Interviewer: What surface does this minibinder cover on its target, a DUF4279 domain-containing protein from Bacillota?
The target sequence is MSISKIRIDFWLTGDLFEADEVSEILQIEPTKFKRKEEYPLPQTALTSWKLSTKKEECKAVCWQFEKLINLLKGKEGLIIELCEQYELTASFTVVVEMEAGNGPELVLTKDIILFIAAINAEVGFDLYID
The starting binder is MKLVRVRARVGKLRVSIEVLLDTDDEEALEEAARRIERFFEMLDDDNPRVRRRGRRRLRELLREIAERLGGRVERLEIEEEN

Structure prediction before any mutation:
């Protein structure tokens, strides 16, 4: 039985924004960004700005979420303003690699839920089960 | 009728698309296949919102092709491989 590996991604996604401006306003270097112009059909695609935790062995999602929230703490107002100005969607993706029947604790604490709500974000899960 | 069949492995995805078209215009058939293939990068994107947009716009394209070239979509399957 192996311990699950967890990564959490925070995304800002939209049609018409510059990733460099997001980084500058938030004073955060992103883990990655990808411009819609990098896709074969730019007019159909989206630009993405990503801040991620390292993928690590972890028994509970909330531990990784807390690391990511600590990086974003204090930036809630700026994130809201960016999303309103550029029509961005804020979202989290919980990426889990696990064995069937042996997954991590999938509890989002009240503080985590409140932070997600404060920036008007959604949460999704990418589960890779062996 | 002519069958445009696109089958591909895109990362962990297996994509199978079949469109039955009432045309002998080989350039139109080839262009249809090329337009379909341009979506593949979005289908397996790291960002779930890009993946969702790609799937939606691909469905719209298939309907457009079928309407324009006189046909129908026979198969659109995008599945994760185990």
């Amino acid at each position: 039985m192996s311990i699950s590996k967890i990564r959490i991604d925070f995304w800002l996604t939209g049609d018409l924004f510059e990733a460099d401006e997001v980084s500058e306003i938030l004073q955060i270097e992103p883990t990655k960004f990808k411009r819609k112009e990098e896709y074969p059909l730019p007019q159909t695609a989206l630009t993405s700005w990503k801040l991620s935790t390292k993928k690590e062995e972890c028994k509970a999602v909330c531990w990784q979420f807390e690391k990511l929230i600590n990086l974003l703490k204090g930036k809630e107002g700026l994130i809201i303003e960016l999303c309103e100005q550029y029509e961005l969607t804020a979202s989290f993706t919980v990426v889990v690699e696990m064995e069937a029947g042996n997954g991590p604790e999938l509890v989002l604490t009240k503080d985590i839920i409140l932070f997600i709500a404060a920036i008007n974000a959604e949460v999704g899960f990418d589960l890779y089960i062996d | 009728m002519k069958l445009v069949r696109v089958r591909a492995r895109v990362g962990k995805l297996r994509v199978s698309i079949e469109v039955l078209l009432d045309t002998d215009d080989e350039e139109a058939l080839e262009e249809a296949a090329r337009r379909i293939e341009r979506f593949f990068e979005m289908l397996d994107d790291d960002n779930p919102r890009v993946r969702r947009r790609g799937r939606r716009r691909l469905r719209e394209l298939l309907r457009e092709i079928a309407e324009r070239l006189g046909g129908r979509v026979e198969r659109l399957e995008i599945e994760e491989e185990n």

Designer: It covers a face of strands bearing the target's Trp11 and several charged residues, plus the neighbouring stretch from Tyr39 to Leu46. The binder uses two helices and their connecting loop. All structures and effects on binding here are computed, not measured.

Interviewer: Suppose someone swaps in p.Asp46Glu and p.Arg49Val. Is that an upgrade?

Designer: Yes, a predicted upgrade, and this variant becomes the parent sequence. In the binder's loop, the longer Glu46 keeps the salt bridge to the target's Lys50 and trades Arg7 for Lys32. On the second helix, Val49 gives up a bridge to the target's Glu122 but still rests against Thr13 and Thr89, whose methyl groups may suit it. Neither replacement can take sole credit.

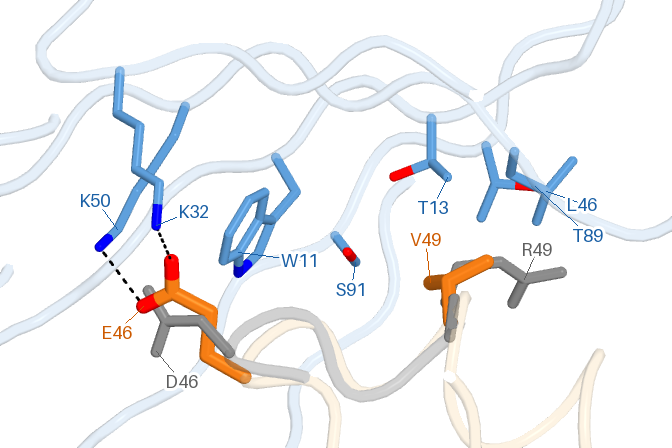
Replacements p.Asp46Glu and p.Arg49Val near the target's Trp11, Thr13, Lys32, Lys50 and Thr89, with old side chains gray, new ones orange and target residues blue. Dashes in these pictures mark polar contacts in a single prediction; the description keeps to bonds found in a majority of the models.

Interviewer: After p.Lys12Arg, p.Met42Gln and p.Arg63Glu, how well does it bind?

Designer: Less well, the predictions say. On the first helix, Gln42 hydrogen-bonds to the target's Thr44 and Leu41 backbone, but loses methionine's packing against Thr44 and Ala45. The binder's Arg38 and Phe39 also lose contacts, while positions 12 and 63 make no lasting ones.

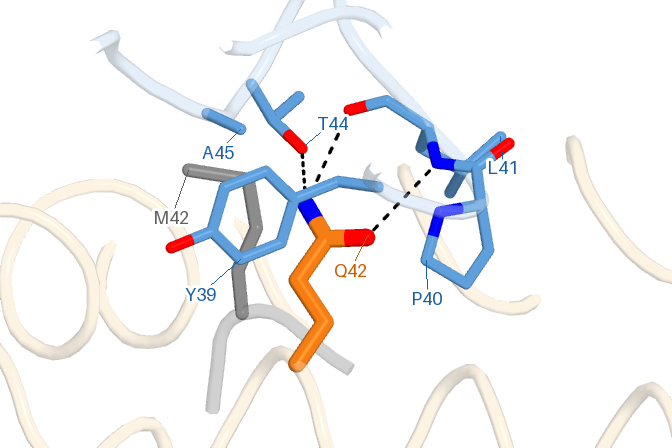
Replacement p.Met42Gln beside the target's Tyr39, Leu41, Thr44 and Ala45.

Interviewer: Compared with the parent sequence, does p.Glu46Gln with p.Arg53Lys improve binding?

Designer: No, predicted binding declines. Neutral Gln46 keeps a hydrogen bond to the target's Lys50 but cannot form salt bridges. On the second helix, the shorter Lys53 loses arginine's bridge to the target's Asp15. The combined losses may be responsible.

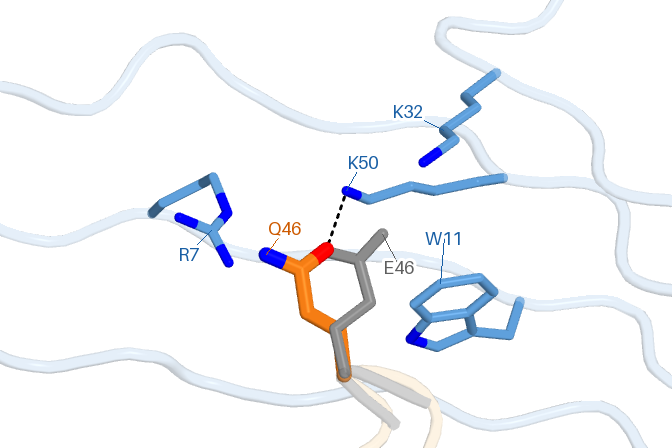
Replacement p.Glu46Gln with the target's Trp11, Lys32 and Lys50.

Interviewer: Do p.Asn47Leu and p.Arg51Tyr bring stronger binding?

Designer: No, modelled binding weakens sharply, with no reliable placement on the target. The binder's loop residue Asn47 ordinarily hydrogen-bonds to the target's Thr13 and Ser48, which leucine's side chain cannot do. Tyrosine likewise cannot reproduce Arg51's salt bridge to the target's Asp126.

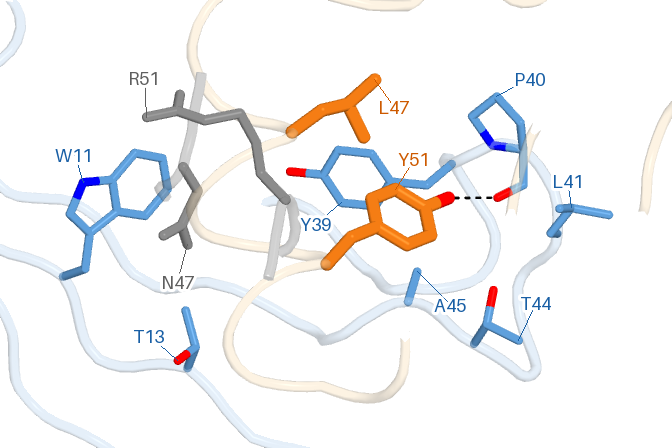
Replacements p.Asn47Leu and p.Arg51Tyr, with the target's Trp11, Thr13 and Tyr39.

Interviewer: Suppose we take p.Lys12Arg, p.Ser16Asn and p.Arg38Gly. An upgrade?

Designer: Yes, a computed upgrade, giving the new parent sequence. The binder's loop residue Arg12 reaches the target's Tyr128, while Asn16, on a strand, makes no lasting contact. Gly38 sheds most of arginine's contact with the target's Pro40 and Leu41. The second helix also gains contacts with the target's Ala45 and Leu46, so the binder may settle differently, but no replacement is isolated.

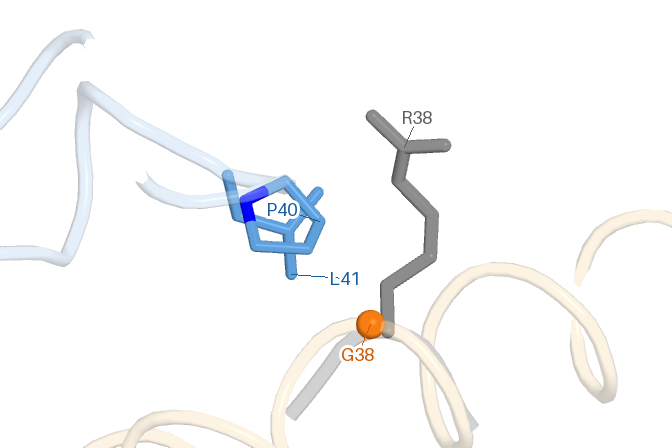
Replacement p.Arg38Gly opposite the target's Pro40 and Leu41.

Interviewer: After p.Met42Gln and p.Arg57Glu, how does it bind?

Designer: Probably about as well as before. Gln42 stays against the target's Tyr39 and Ala45 and hydrogen-bonds to Thr44, perhaps offsetting the backbone bonds lost by the binder's Arg53. On the second helix, Glu57 touches the target's Thr44 as arginine does, suggesting that positive charge is dispensable there.

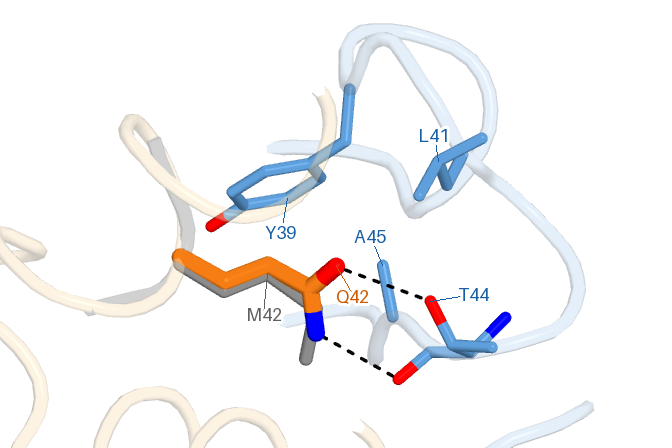
Replacement p.Met42Gln near the target's Tyr39, Thr44 and Ala45.

Interviewer: Is binding improved with p.Arg35Phe, p.Glu46Phe and p.Arg53Tyr?

Designer: No, it declines steeply in the prediction, leaving no dependable pose. The binder's Arg35 only grazes the target. In this parent sequence, however, Glu46 pairs with the target's Arg7, Lys32 and Lys50, and Arg53 with Asp15. Bulky, uncharged rings may fit these polar sites poorly.

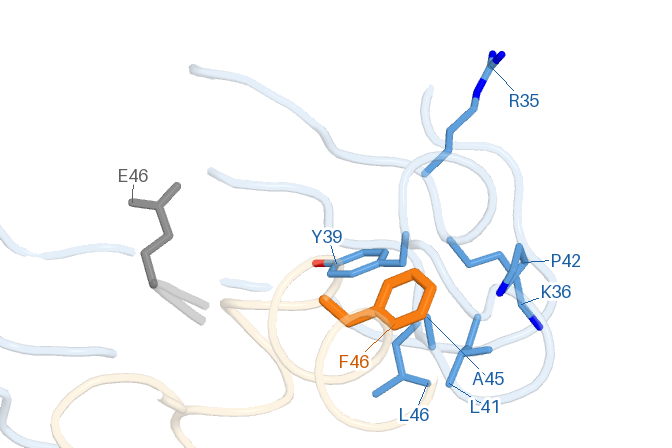
Replacement p.Glu46Phe, overlaid on the parent sequence's pose, with the target's Tyr39, Leu41 and Leu46.

Interviewer: Do p.Phe39Gln, p.Glu46Asp and p.Pro48Met strengthen binding?

Designer: No, expected binding is far weaker, and the placement is uncertain. The variant removes the binder's Phe39 ring from the target's Leu41 and Thr44, and Pro48 from Thr93. Aspartate at 46 is compatible with the starting pose, so I suspect the other replacements more.

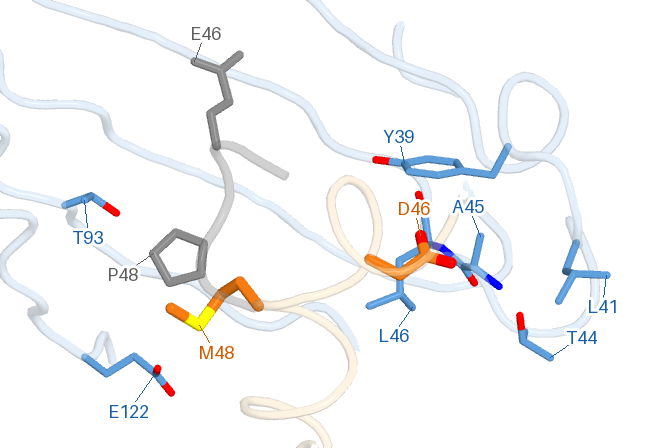
Replacements p.Glu46Asp and p.Pro48Met, overlaid on the parent sequence's pose, with the target's Tyr39, Leu46 and Thr93.

Interviewer: Would p.Pro48Ala with p.Arg57Tyr be an upgrade?

Designer: No, a large predicted downgrade, again without a trustworthy pose. Proline at the start of the binder's second helix may hold the adjoining loop in shape, as well as touching the target's Thr93. A ring at 57 could also fit badly beside the target's Thr44.

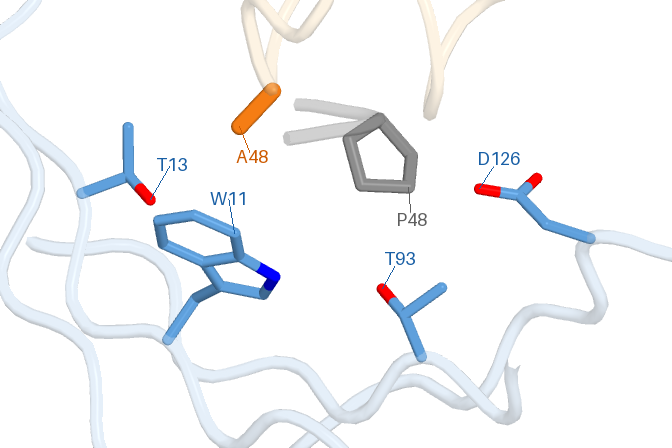
Replacement p.Pro48Ala, overlaid on the parent sequence's pose, near the target's Trp11 and Thr93.

Interviewer: After p.Arg35Tyr, p.Glu46Ser and p.Arg52Glu, how well does it bind?

Designer: Probably about as well as the parent sequence. Ser46 loses its salt bridges, and Glu52 loses arginine's bridge to the target's Glu122. On the first helix, Tyr35 gains packing against the target's Leu41. That may compensate, but either way those bridges appear not to be indispensable.

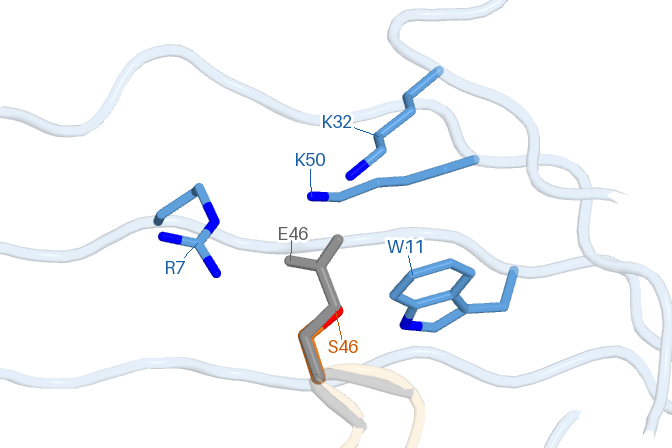
Replacement p.Glu46Ser with the target's Arg7, Trp11, Lys32 and Lys50.

Interviewer: Does the version with p.Glu41His, p.Arg51Lys and p.Arg53Ala improve on the parent sequence?

Designer: No, computed binding falls a long way. The binder's His41 gains a hydrogen bond to the target's Thr44 but loses the salt bridge to Lys34. Lys51, though still positive, misses the target's Asp126. Ala53 still touches the target's Leu46 but cannot bond to Asp15 or the Thr44 and Ala45 backbone.

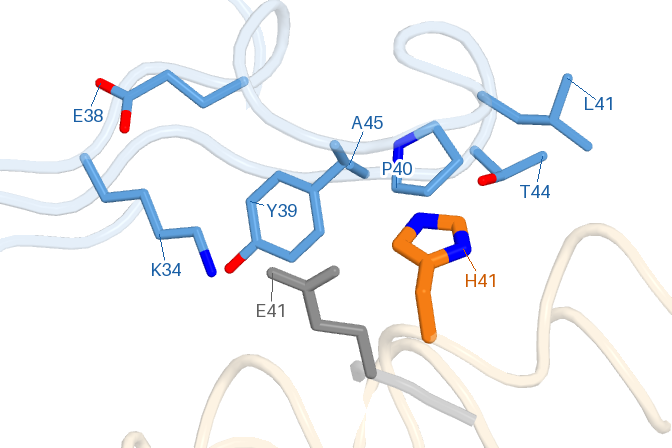
Replacement p.Glu41His among the target's Lys34, Tyr39, Pro40 and Thr44.

Interviewer: Do p.Glu41Tyr, p.Met42Ile and p.Glu46Met give stronger binding?

Designer: No, predicted binding weakens greatly, with no convincing placement. The binder loses acids that face the target's Lys34, Arg7, Lys32 and Lys50. Branched isoleucine may also fit less easily than flexible methionine against the target's Tyr39.

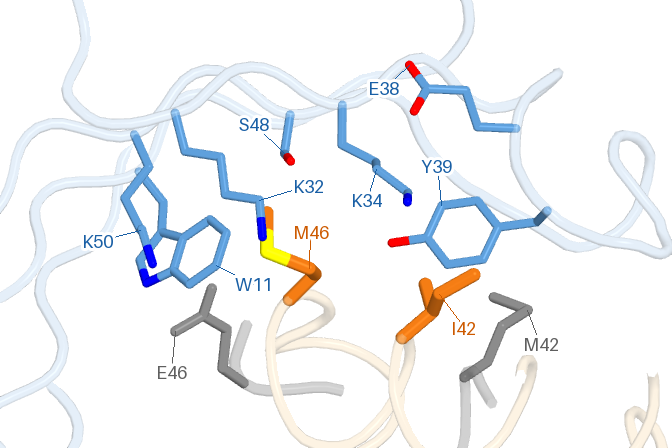
Replacements p.Glu46Met and p.Met42Ile with the target's Trp11, Lys32, Tyr39 and Lys50.

Interviewer: Suppose someone introduces p.Ala28Val and p.Met42Gln. An upgrade?

Designer: No, more of a wash in the prediction. Position 28, on the first helix, has no lasting target contact. Gln42 preserves the packing against the target's Tyr39, Thr44 and Ala45 and adds hydrogen bonds to Thr44, while some contacts elsewhere slip.

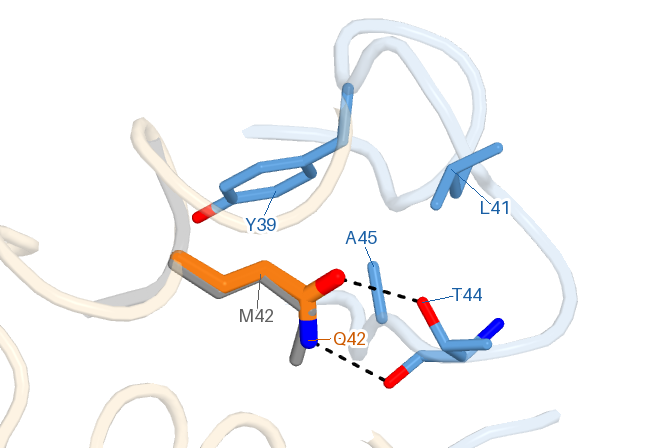
Replacement p.Met42Gln against the target's Tyr39, Thr44 and Ala45.

Interviewer: How does it bind after p.Glu46Asn, p.Arg53Lys and p.Arg57Tyr?

Designer: Probably far less well. The binder's Asn46 loses its salt bridges, Lys53 loses the target's Asp15 and Ala45, and Tyr57 still touches Thr44. Since a variant with serine at 46 holds level, the lost acid alone seems an insufficient explanation.

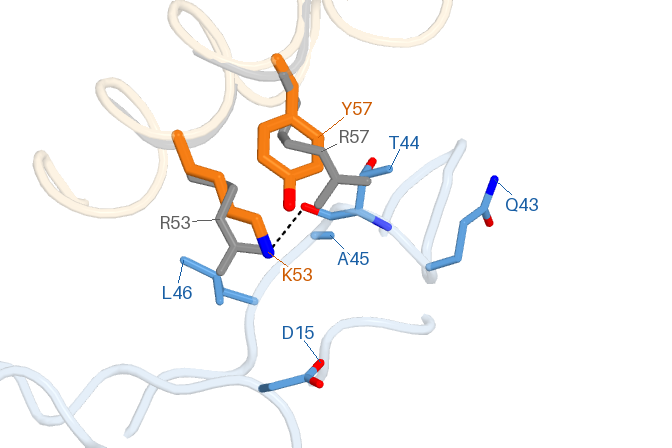
Replacements p.Arg53Lys and p.Arg57Tyr near the target's Asp15, Thr44 and Leu46.

Interviewer: Against the parent sequence, does p.Met42Gln with p.Arg63Glu improve binding?

Designer: No, modelled binding is on a par. Gln42 again packs and hydrogen-bonds at the target's Thr44, and Glu63 stays clear. The earlier variant containing both fares worse, but it retains the binder's Arg38 and Ser16, so context appears to matter.

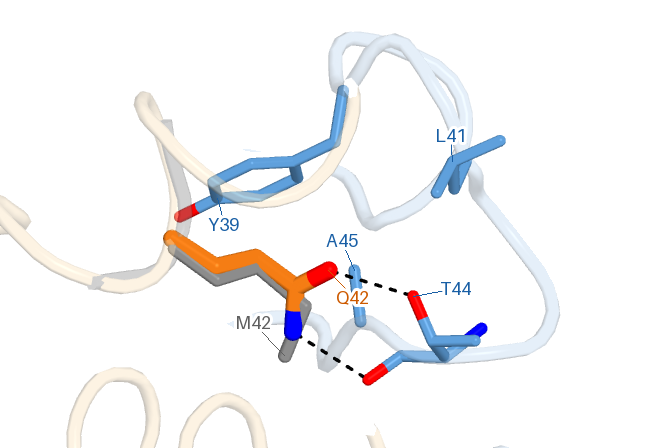
Replacement p.Met42Gln with the target's Tyr39, Leu41, Thr44 and Ala45.

Interviewer: Do p.Arg53His and p.Glu81Leu bring stronger binding?

Designer: No, predicted binding matches the parent sequence. His53 loses the bonds to the target's Asp15 and Ala45, but keeps the Thr44 backbone bond and Leu46 contact. Lysine keeps those too, in variants that fare worse, so contacts alone don't explain the difference. The binder's Leu81, near its end, makes no lasting contact.

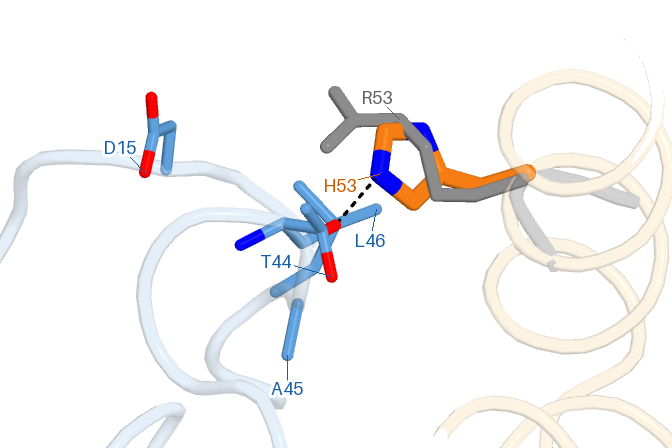
Replacement p.Arg53His beside the target's Asp15, Thr44, Ala45 and Leu46.

Interviewer: Would swapping in p.Met42Glu and p.Arg57Phe be an upgrade?

Designer: No, a major computed downgrade. Glu42 retains only the target's Tyr39, and Phe57 leaves Thr44. The binder's Phe39 also loses Thr44, and its Glu41 loses the target's Lys34. Unlike glutamine, glutamate is charged and cannot donate a hydrogen bond, which may suit this pocket poorly, though the ring could contribute.

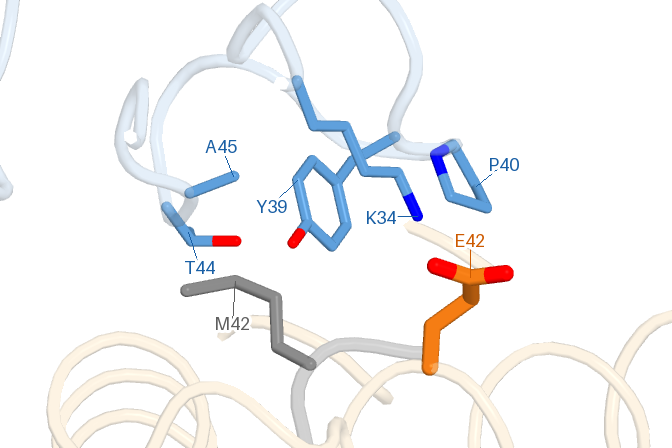
Replacement p.Met42Glu near the target's Lys34, Tyr39, Thr44 and Ala45.

Interviewer: After p.Arg35Met, p.Val49Ile and p.Arg53Gly, how well does it bind?

Designer: Probably much less well. The binder's Met35 only brushes the target's Leu41, and Ile49 keeps valine's contacts with Thr13 and Thr89. Gly53 is the likeliest cause, since it loses all of arginine's contacts and may loosen the helix.

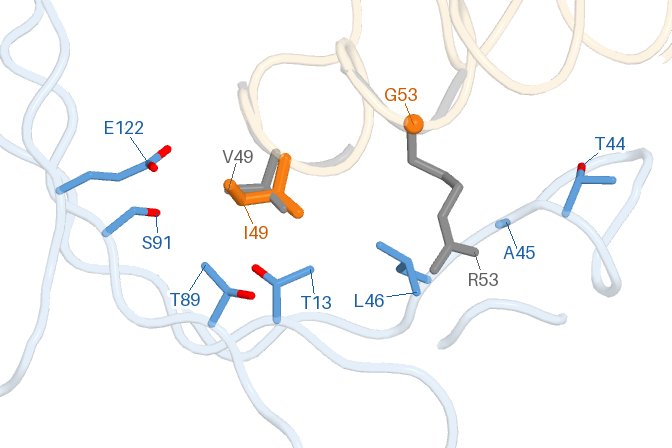
Replacements p.Val49Ile and p.Arg53Gly with the target's Thr13, Thr44, Leu46 and Thr89.

Interviewer: Does p.Met42Gln with p.Glu80Asp improve binding over the parent sequence?

Designer: No, expected binding is on a par. Gln42 hydrogen-bonds to the target's Thr44 while the binder's Arg53 loses its own bond there, perhaps an even exchange. Asp80, on the binder's last strand, makes no lasting contact.

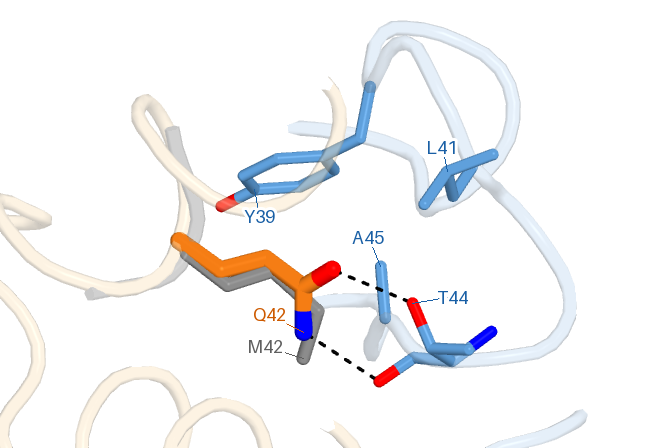
Replacement p.Met42Gln alongside the target's Tyr39, Thr44 and Ala45.

Interviewer: Which design comes out best overall?

Designer: The one carrying p.Lys12Arg, p.Ser16Asn, p.Arg38Gly, p.Asp46Glu and p.Arg49Val. It is predicted to bind better than the start, with a confidently modelled interface.
Its sequence is MKLVRVRARVGRLRVNIEVLLDTDDEEALEEAARRIEGFFEMLDDENPVVRRRGRRRLRELLREIAERLGGRVERLEIEEEN

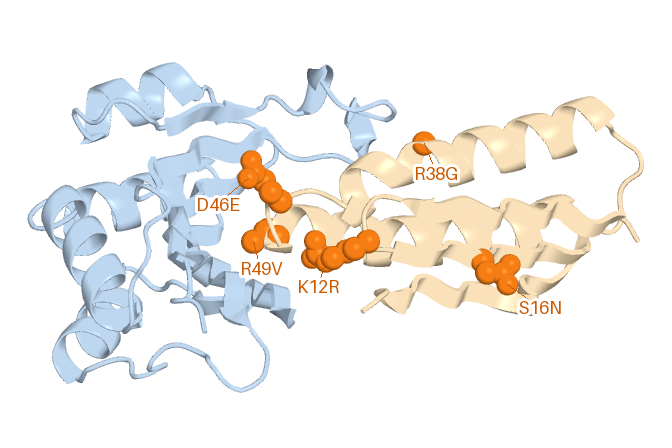
The whole final complex, with the target pale blue, the binder pale orange and side chains that differ from the start as orange spheres.

Interviewer: So what does this target want from a binder?

Designer: The predictions favor close packing around the target's Tyr39 to Leu46, supplied by the binder's Phe39, Val50 and methionine at 42, where glutamine can also serve. The binder's Glu41 and Asp45 pair with the target's Lys34, and Glu46 with its other nearby basic residues, though serine can be tolerated at 46.

Over the strands, they favor keeping the binder's Asn47 for hydrogen bonds, Pro48 to start the helix, a small nonpolar Val49, and Arg51 facing the target's Asp126. Binder position 53 appears to suit arginine or histidine, reaching the target's Thr44 backbone and Leu46.

They disfavor variants with large hydrophobic residues at binder positions 46 or 47, glutamate at 42, aromatic rings at 57, or lysine, tyrosine, alanine or glycine at 53. These replacements all come in combinations, so each preference remains an inference.